Nanobody mutants against a DUF4143 domain-containing protein from Alistipes

A phenylalanine in a surface loop is the most distinctive feature of this site, which belongs to a DUF4143 domain-containing protein from Alistipes. Near it lies a stretch rich in acidic residues, and the binder, a nanobody, has to deal with both. All structures and outcomes described here were computed, with no bench measurements behind them, so whether any of these designs really binds is unknown.

Target sequence: MRNVRLNFRQQERSHLMENMIYNDLIRRGYSVDVGIVELTRIIEGRRRSSQYKIDFVVNVGNDKLYIQSALHVDTPEKKAQETFSLRNTGDFFRKIVVLDGNSKPWTDEDGVMYVGVIPFLLEDIVAEAIG
Starting nanobody: QVQLQESGGGLVQAGGSLRLSCAASGRTFSDLVMGWFRQAPGKEREFVAAIARDPSSTKYVDSVKGRFTISRDNSKNTVYLEMNSLKPEDTAVYYCGASESGSYRYPEPDRYDYWGQGTQVTVSS

Predicted starting complex, target first:
Amino acid sequence: MRNVRLNFRQQERSHLMENMIYNDLIRRGYSVDVGIVELTRIIEGRRRSSQYKIDFVVNVGNDKLYIQSALHVDTPEKKAQETFSLRNTGDFFRKIVVLDGNSKPWTDEDGVMYVGVIPFLLEDIVAEAIG
Amino acid sequence: QVQLQESGGGLVQAGGSLRLSCAASGRTFSDLVMGWFRQAPGKEREFVAAIARDPSSTKYVDSVKGRFTISRDNSKNTVYLEMNSLKPEDTAVYYCGASESGSYRYPEPDRYDYWGQGTQVTVSS
Repeated sequence: MRNVRLNFRQQERSHLMENMIYNDLIRRGYSVDVGIVELTRIIEGRRRSSQYKIDFVVNVGNDKLYIQSALHVDTPEKKAQETFSLRNTGDFFRKIVVLDGNSKPWTDEDGVMYVGVIPFLLEDIVAEAIG
Repeated sequence: QVQLQESGGGLVQAGGSLRLSCAASGRTFSDLVMGWFRQAPGKEREFVAAIARDPSSTKYVDSVKGRFTISRDNSKNTVYLEMNSLKPEDTAVYYCGASESGSYRYPEPDRYDYWGQGTQVTVSS
């Protein structure tokens, strides 16, 4: 893993965390894509489309799961913001948010799993989620 | 506010087929996750099938896989359950449920915001 030096945006912890997650998924042999969720709304009689990104789509046979990284979700507004794309895929595939730190896995009322990046890297969370 | 009305139940011999319909009244049907549940006398309401907002994304309880098919027609605000190769153990009141949240918890009845009154399916041996 080569960091071009320069990038002394060491305070951009979210980018580092995304790279760590991606590299871990690849090292474990998973097929990983970036996801796009498109939402179309009618605003003042006109169609308007917005695109939202999902950091990682992991494909396993006919199954898949969605992974988003976030530094934290410690307010309802931040949680809603960070999970918006996951909640709008329109399907029943598993959704995981990887948080900064060492939080143990937990699941919210809508079935979205949250886990710290440290446990995520130490265990095969994808295999456990698909089961 | 969504109201759900099931239809299509009845008496059928084992090995037979029925098609249940659940008509929704409301303007947000295409945003709803739809599910079928059933309840036999003396038992708790049991998950049967669910269909996501994406109609190609469906789930079934193992005991009905390959025999039942859930589908939806958003133009008619209707979800269907095609039941083939019916068995006496399929006898129950079948309920249609709708959920605004679209969660992975599709087999859990408490995740559904709206319910129909149910339709009786009786399979004679």

Numbering is sequential along each chain. The phenylalanine is the target's Phe92. In the starting model it was met by the binder's Val33 in CDR1, by Ala50, Ala52, Ser57 and Lys59 in CDR2, and by Tyr106 in CDR3. The backbone of binder Asp54 hydrogen-bonded to the backbone of target Gly90. Elsewhere in CDR3, Tyr104 lay against target Arg94, Ser103 against Asp110, and Arg105 and Arg111 reached the acidic run Asp108, Glu109 and Asp110. This design was the first running best.

With A50M/K59W applied, binding to the target was predicted to be greatly reduced, so the starting design stayed the running best. Both CDR2 residues had touched Phe92, and the mutant gave no reliable placement against the target. Two much bulkier side chains may have crowded the phenylalanine, though the pair can't be split into separate effects.

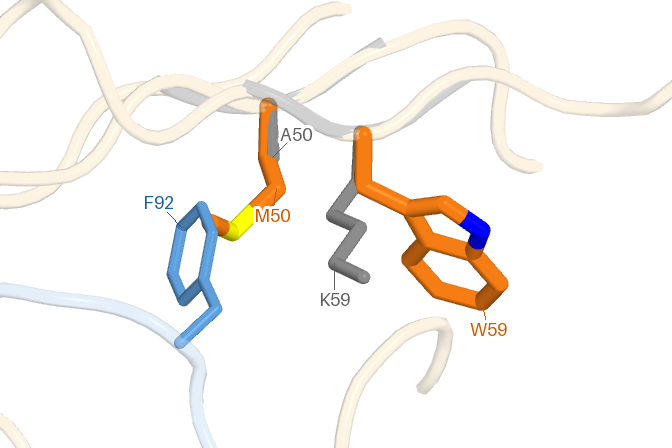
Close-up of A50M/K59W laid onto the earlier design's pose beside target Phe92, with old side chains gray, new ones orange and the target blue. In every panel, a dashed line is a polar contact in that particular model; the discussion ignores those that don't recur across predictions.

The next mutant was K59Y/R111H, and its predicted affinity for the target was far worse; the running best stood. Lys59 had lain against Phe92, while Arg111, late in CDR3, had contacted Glu109 and hydrogen-bonded to its backbone. No trustworthy complex came out of the model. Histidine is a weaker base than arginine, so a poorer match to the acidic stretch is one possible reason, with the share due to K59Y unknown.

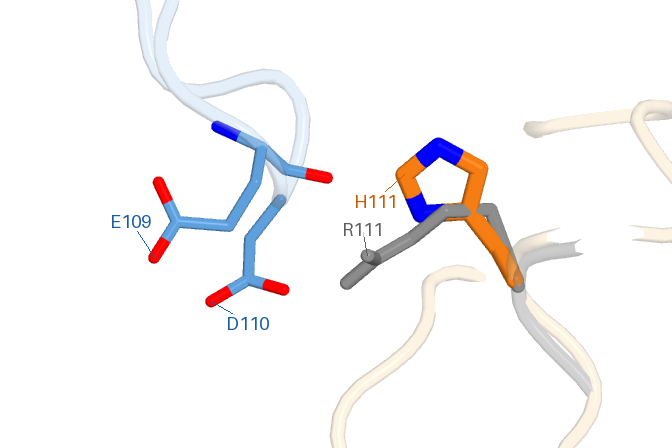
Close-up of R111H laid onto the earlier design's pose, near target Glu109 and Asp110.

Then came Y104E/R105T, with a computed verdict of a badly impaired binder, and the running best was kept. Tyr104 had covered Arg94; Arg105 had packed along Glu109, Asp110 and Gly111 and hydrogen-bonded to the backbone of Asp108. The mutant's position on the target could not be modelled with confidence. A new negative charge close to Glu109 and Asp110 was probably unwelcome, but the two mutations were made together.

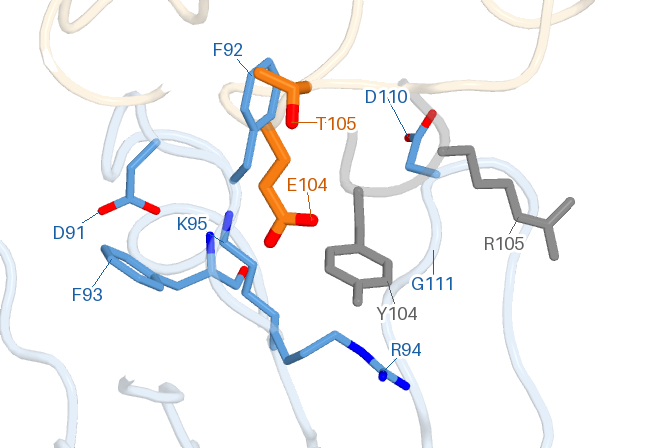
Close-up of Y104E/R105T laid onto the earlier design's pose, among target residues including Phe92, Arg94, Asp110 and Gly111.

Binding-wise, the Y104F/R105W mutant was predicted to be severely impaired, and the running best did not change. The same two CDR3 positions were involved, this time with an aromatic ring at both. Phenylalanine keeps tyrosine's ring and loses only its hydroxyl, yet the model again found no dependable arrangement. The contacts don't show which mutation was responsible.

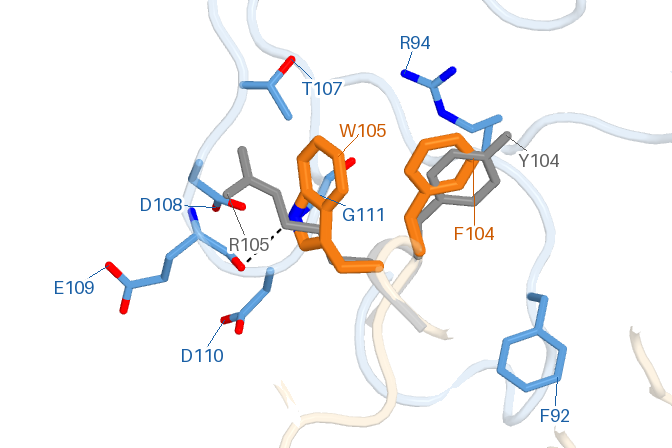
Close-up of Y104F/R105W near target Arg94, Asp108, Glu109 and Asp110.

For A50P/R105Y/R111L, the predicted binding verdict was strongly unfavorable, leaving the running best in place. Ala50 had sat on Phe92, and the two arginines had faced the acidic stretch. The mutant lost both of those positive charges, which may have weakened its attraction to Glu109 and its neighbors. With no credible pose and three mutations at once, the fault can't be assigned.

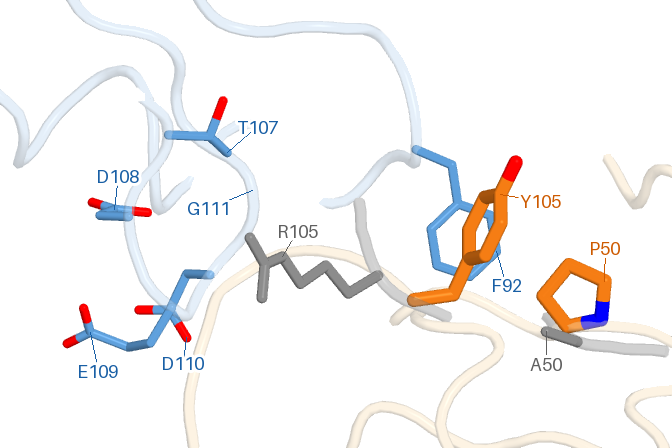
Close-up of A50P/R105Y laid onto the earlier design's pose, near target Phe92 and the stretch from Thr107 to Gly111.

In simulations of the complex with the target, the V33T/G102P/E108Y mutant bound about as favorably as the running best, which was retained. Thr33 still touched Phe92, as Val33 had. In CDR3, Gly102 had made no steady contact, and Pro102 now lay against the target's Arg87. Position 108 touched nothing steadily before or after. With the Phe92 contact preserved and only one modest contact added, a near-tie seems reasonable.

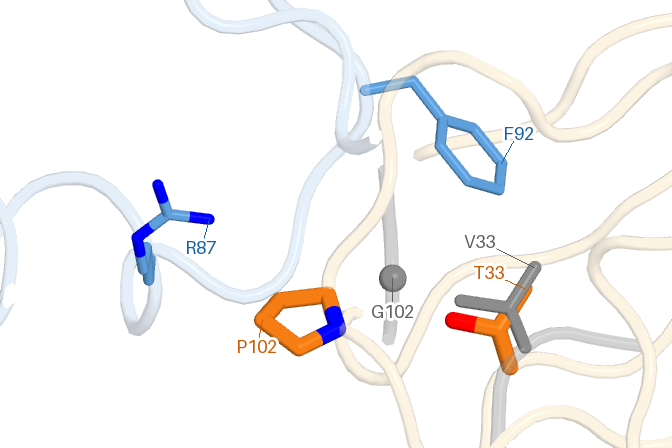
Close-up of V33T/G102P near target Arg87 and Phe92.

With S101V/R105S applied, binding to the target was presumably maintained, at about the level of the running best, which remained the reference. Ser101, in CDR3, had only grazed Asp110, and Val101 made no steady contact. Ser105 was much shorter than the arginine but still packed on Asp110 and hydrogen-bonded to the backbone of Glu109. Binder Tyr104 also gained contact with Phe92, which may have offset the lost arginine contacts.

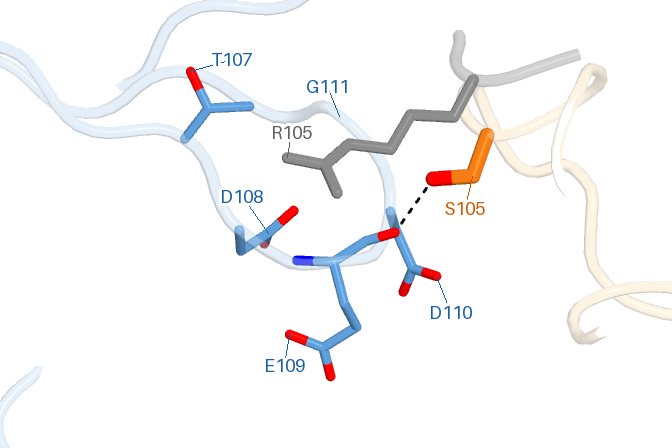
Close-up of R105S near the target stretch from Thr107 to Gly111.

Next was I51Y/S103T, whose predicted affinity for the target was much worse, so the running best was unchanged. Ile51, in CDR2, had only just reached Phe92, and Ser103 had packed on Asp110. Serine to threonine is a small change that keeps the hydroxyl; tyrosine at 51 is a far larger one and might not have fitted. Without a reliable pose, that remains a guess.

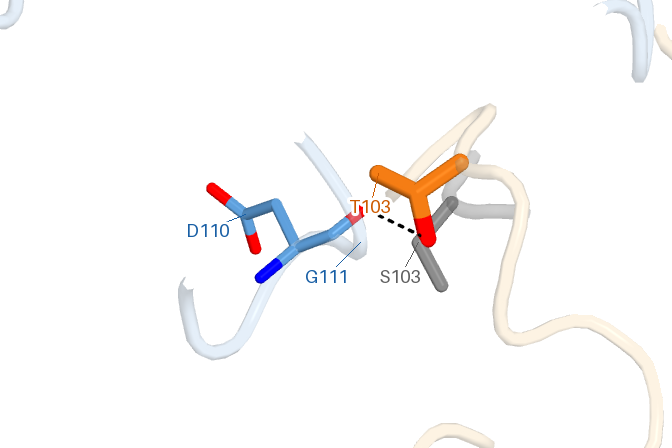
Close-up of S103T near target Asp110 and Gly111.

A50T/Y104D followed, with a predicted verdict of a heavily impaired binder; the running best held. Ala50 had touched Phe92 and Tyr104 had touched Arg94, and the modelled complex gave no firm replacement for either contact. Aspartate removes the aromatic ring and puts a negative charge near Asp110, a likely drawback, although A50T may have contributed.

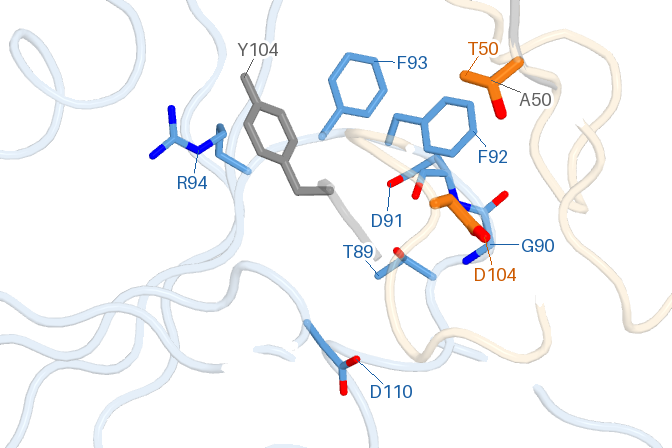
Close-up of A50T/Y104D laid onto the earlier design's pose, among target residues including Gly90, Phe92, Arg94 and Asp110.

Binding-wise, the S103N/R105Y mutant was predicted to be essentially unchanged, and it did not displace the running best. The CDR3 contacts nevertheless moved. Asn103 left Asp110 to lie against Arg87, hydrogen-bonding to Thr89 and to the backbones of Leu86, Thr89 and Gly90, while its own backbone hydrogen-bonded to Lys95. Tyr105 gave up the acidic stretch for Phe92. Binder Tyr104 shifted from Arg94 to Asp110, and Tyr106 exchanged Phe92 for a hydrogen bond to Asp110. The gains and losses may simply have balanced.

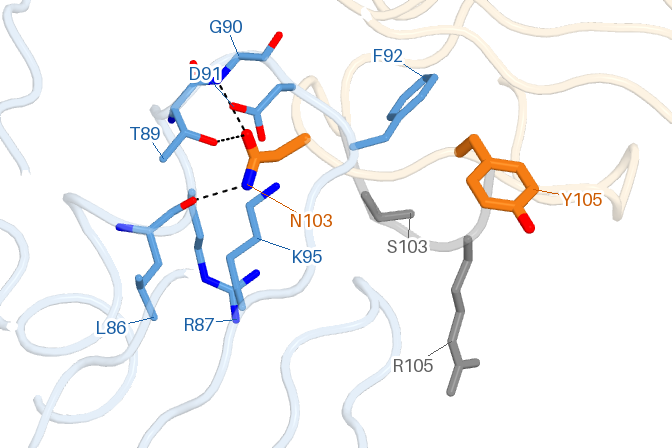
Close-up of S103N/R105Y near target Arg87, Thr89, Gly90, Phe92 and Lys95.

For S57K/S101N/R111I, the predicted binding verdict was strongly unfavorable, and the running best stayed put. Ser57 had packed on Asp91 and hydrogen-bonded to the backbone of Phe92; Arg111 had bonded to the backbone of Glu109. No convincing pose emerged. Isoleucine cannot supply arginine's positive charge near the acidic stretch, a plausible part of the loss, but three mutations were mixed together.

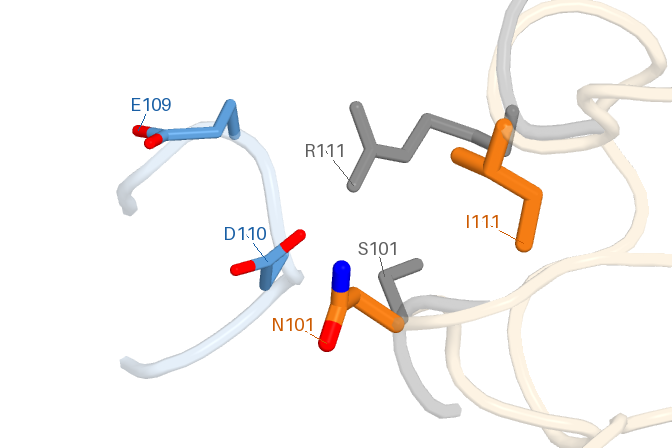
Close-up of S101N/R111I laid onto the earlier design's pose, near target Glu109 and Asp110.

In simulations, the S103N/R105Y/R111K mutant bound the target more favorably than the running best and replaced it. Asn103 now packed on Asp110, Tyr105 packed on Asp110 and Gly111, and Tyr104 gained Phe92. Lys111 kept the positive charge but made only a glancing contact with Glu109. Since S103N/R105Y without R111K had merely tied with the same reference, the lysine appears to matter in this setting, though its contacts don't explain why.

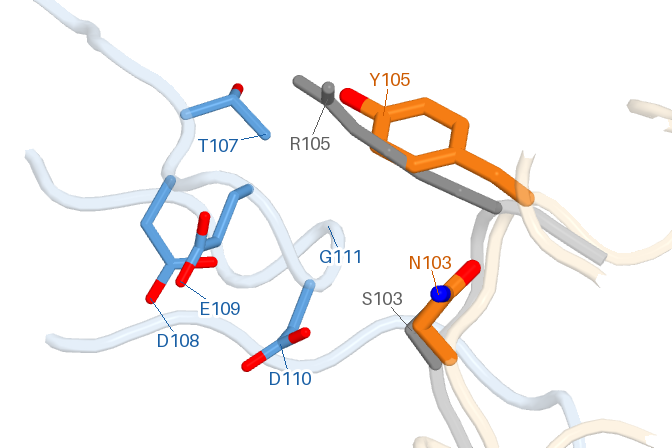
Close-up of S103N/R105Y near the target stretch from Thr107 to Gly111.

With G102Y/E108Y applied, binding to the target was presumably enhanced, and this mutant became the running best. Gly102 had made no steady contact. Tyr102 packed on Arg87, Phe92, Lys95, Asp110 and Val112, and hydrogen-bonded to the backbone of Phe93. A large aromatic side chain in place of none probably accounts for much of the gain. Tyr108 still touched nothing steadily. Elsewhere, Arg53 bonded to Asn88 and Tyr105 to Thr107, while Ser57 lost its hydrogen bond to Phe92 and Tyr104 its packing there.

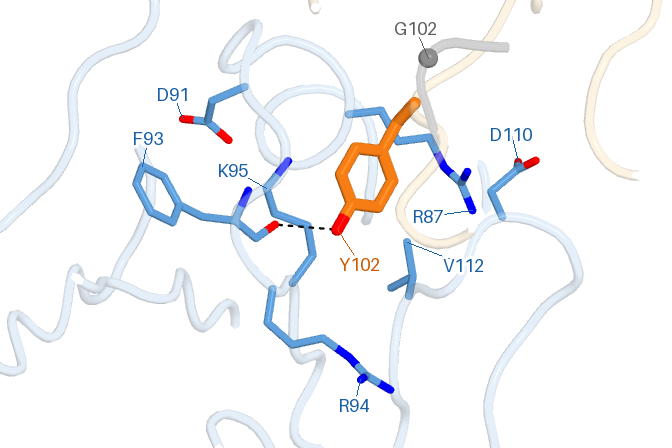
Close-up of G102Y near target Arg87, Phe93, Lys95, Asp110 and Val112.

Y102G/K111R was tested on that background, and its predicted affinity for the target was far worse; the running best was kept. Gly102 lost every contact Tyr102 had made. Arg111, by contrast, kept the hydrogen bond to the Glu109 backbone and added a salt bridge to Asp110. Loss of the tyrosine is therefore the likelier cause, though the mutations were not separated.

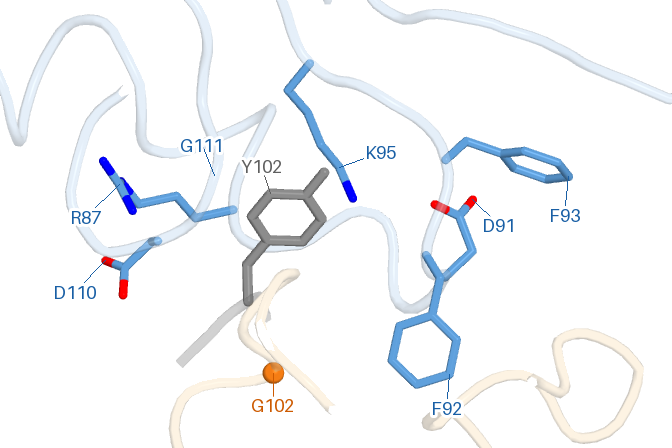
Close-up of Y102G near target Arg87, Phe92, Phe93, Lys95 and Asp110.

For S101R/P107D, the computed verdict was an improved binder, and it became the running best. Ser101 had hydrogen-bonded to Asp110; Arg101 formed a salt bridge with it, and that pairing of opposite charges probably helped. Residue 107 made no steady contact either way, so its part is unclear. Tyr104 gained Phe93, while Tyr102 lost Asp110 and Tyr105 lost its bond to Thr107.

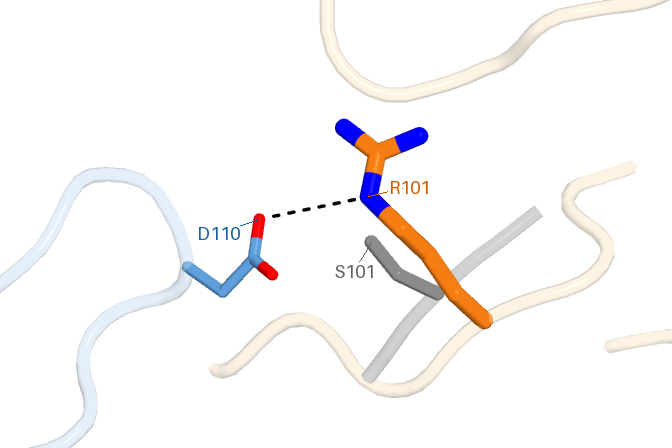
Close-up of S101R near target Asp110.

Binding-wise, the D54T/R101Y mutant was predicted to be impaired, and the running best remained. Thr54 kept the backbone hydrogen bond to Gly90, and its side chain added another to the Gly90 backbone. Tyr101 lost the salt bridge to Asp110 and touched nothing steadily, while Tyr102 lost Phe92. The missing charge pair is the likelier reason, although D54T cannot be cleared.

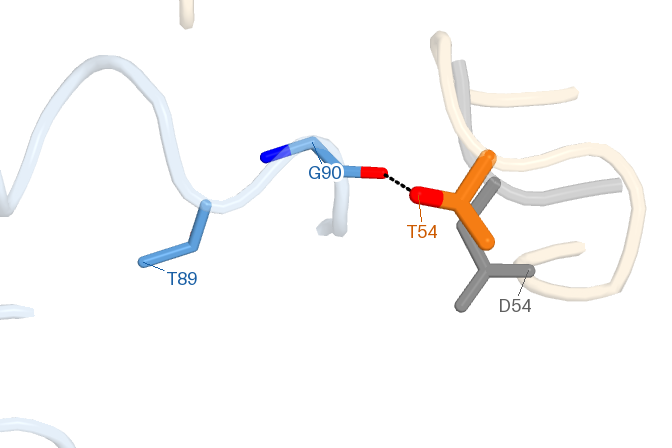
Close-up of D54T near target Thr89 and Gly90.

The best design overall was therefore the S101R/P107D mutant, which also carried S103N, R105Y, R111K, G102Y and E108Y. It was predicted to be far better than the starting nanobody, with a confidently modelled interface.

Final nanobody: QVQLQESGGGLVQAGGSLRLSCAASGRTFSDLVMGWFRQAPGKEREFVAAIARDPSSTKYVDSVKGRFTISRDNSKNTVYLEMNSLKPEDTAVYYCGASERYNYYYDYPDKYDYWGQGTQVTVSS

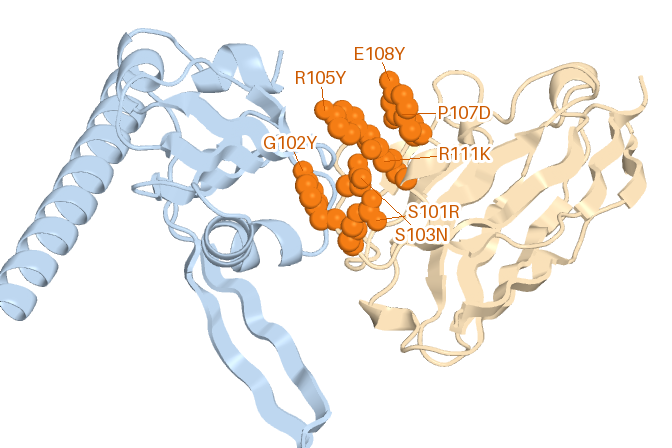
The whole final complex, target pale blue and binder pale orange, with the side chains that differ from the start as orange spheres.

The predictions favor a binder that covers Phe92 and answers the acidic stretch beside it. Position 102 carries the clearest lesson: a large aromatic tyrosine, reaching Phe92 and its surroundings, was favored over glycine, while proline brought no gain. Position 101 appears to want a positive charge for Asp110; valine was tolerated in the original background, but asparagine and tyrosine appeared in losing combinations. Position 111 seems to need a basic side chain near Glu109, since histidine, leucine and isoleucine all came in mutants that fared far worse.

Position 105 depends on its company. Tyrosine served in the final design and serine held even, so arginine is not essential, yet threonine and tryptophan appeared in failures. Asparagine suited 103 in the final combination. At 104 tyrosine is the safe choice: glutamate, aspartate and even phenylalanine came in failing pairs. In CDR2, it looks wise to keep alanine at 50 and lysine at 59, because every replacement tried there accompanied a large predicted loss, always with other mutations. Positions 107 and 108 made no steady contact, so the value of their mutations remains open. Above all, the predictions advise against acidic side chains facing Glu109 and Asp110, and against bulk added around Phe92 without a clear place for it.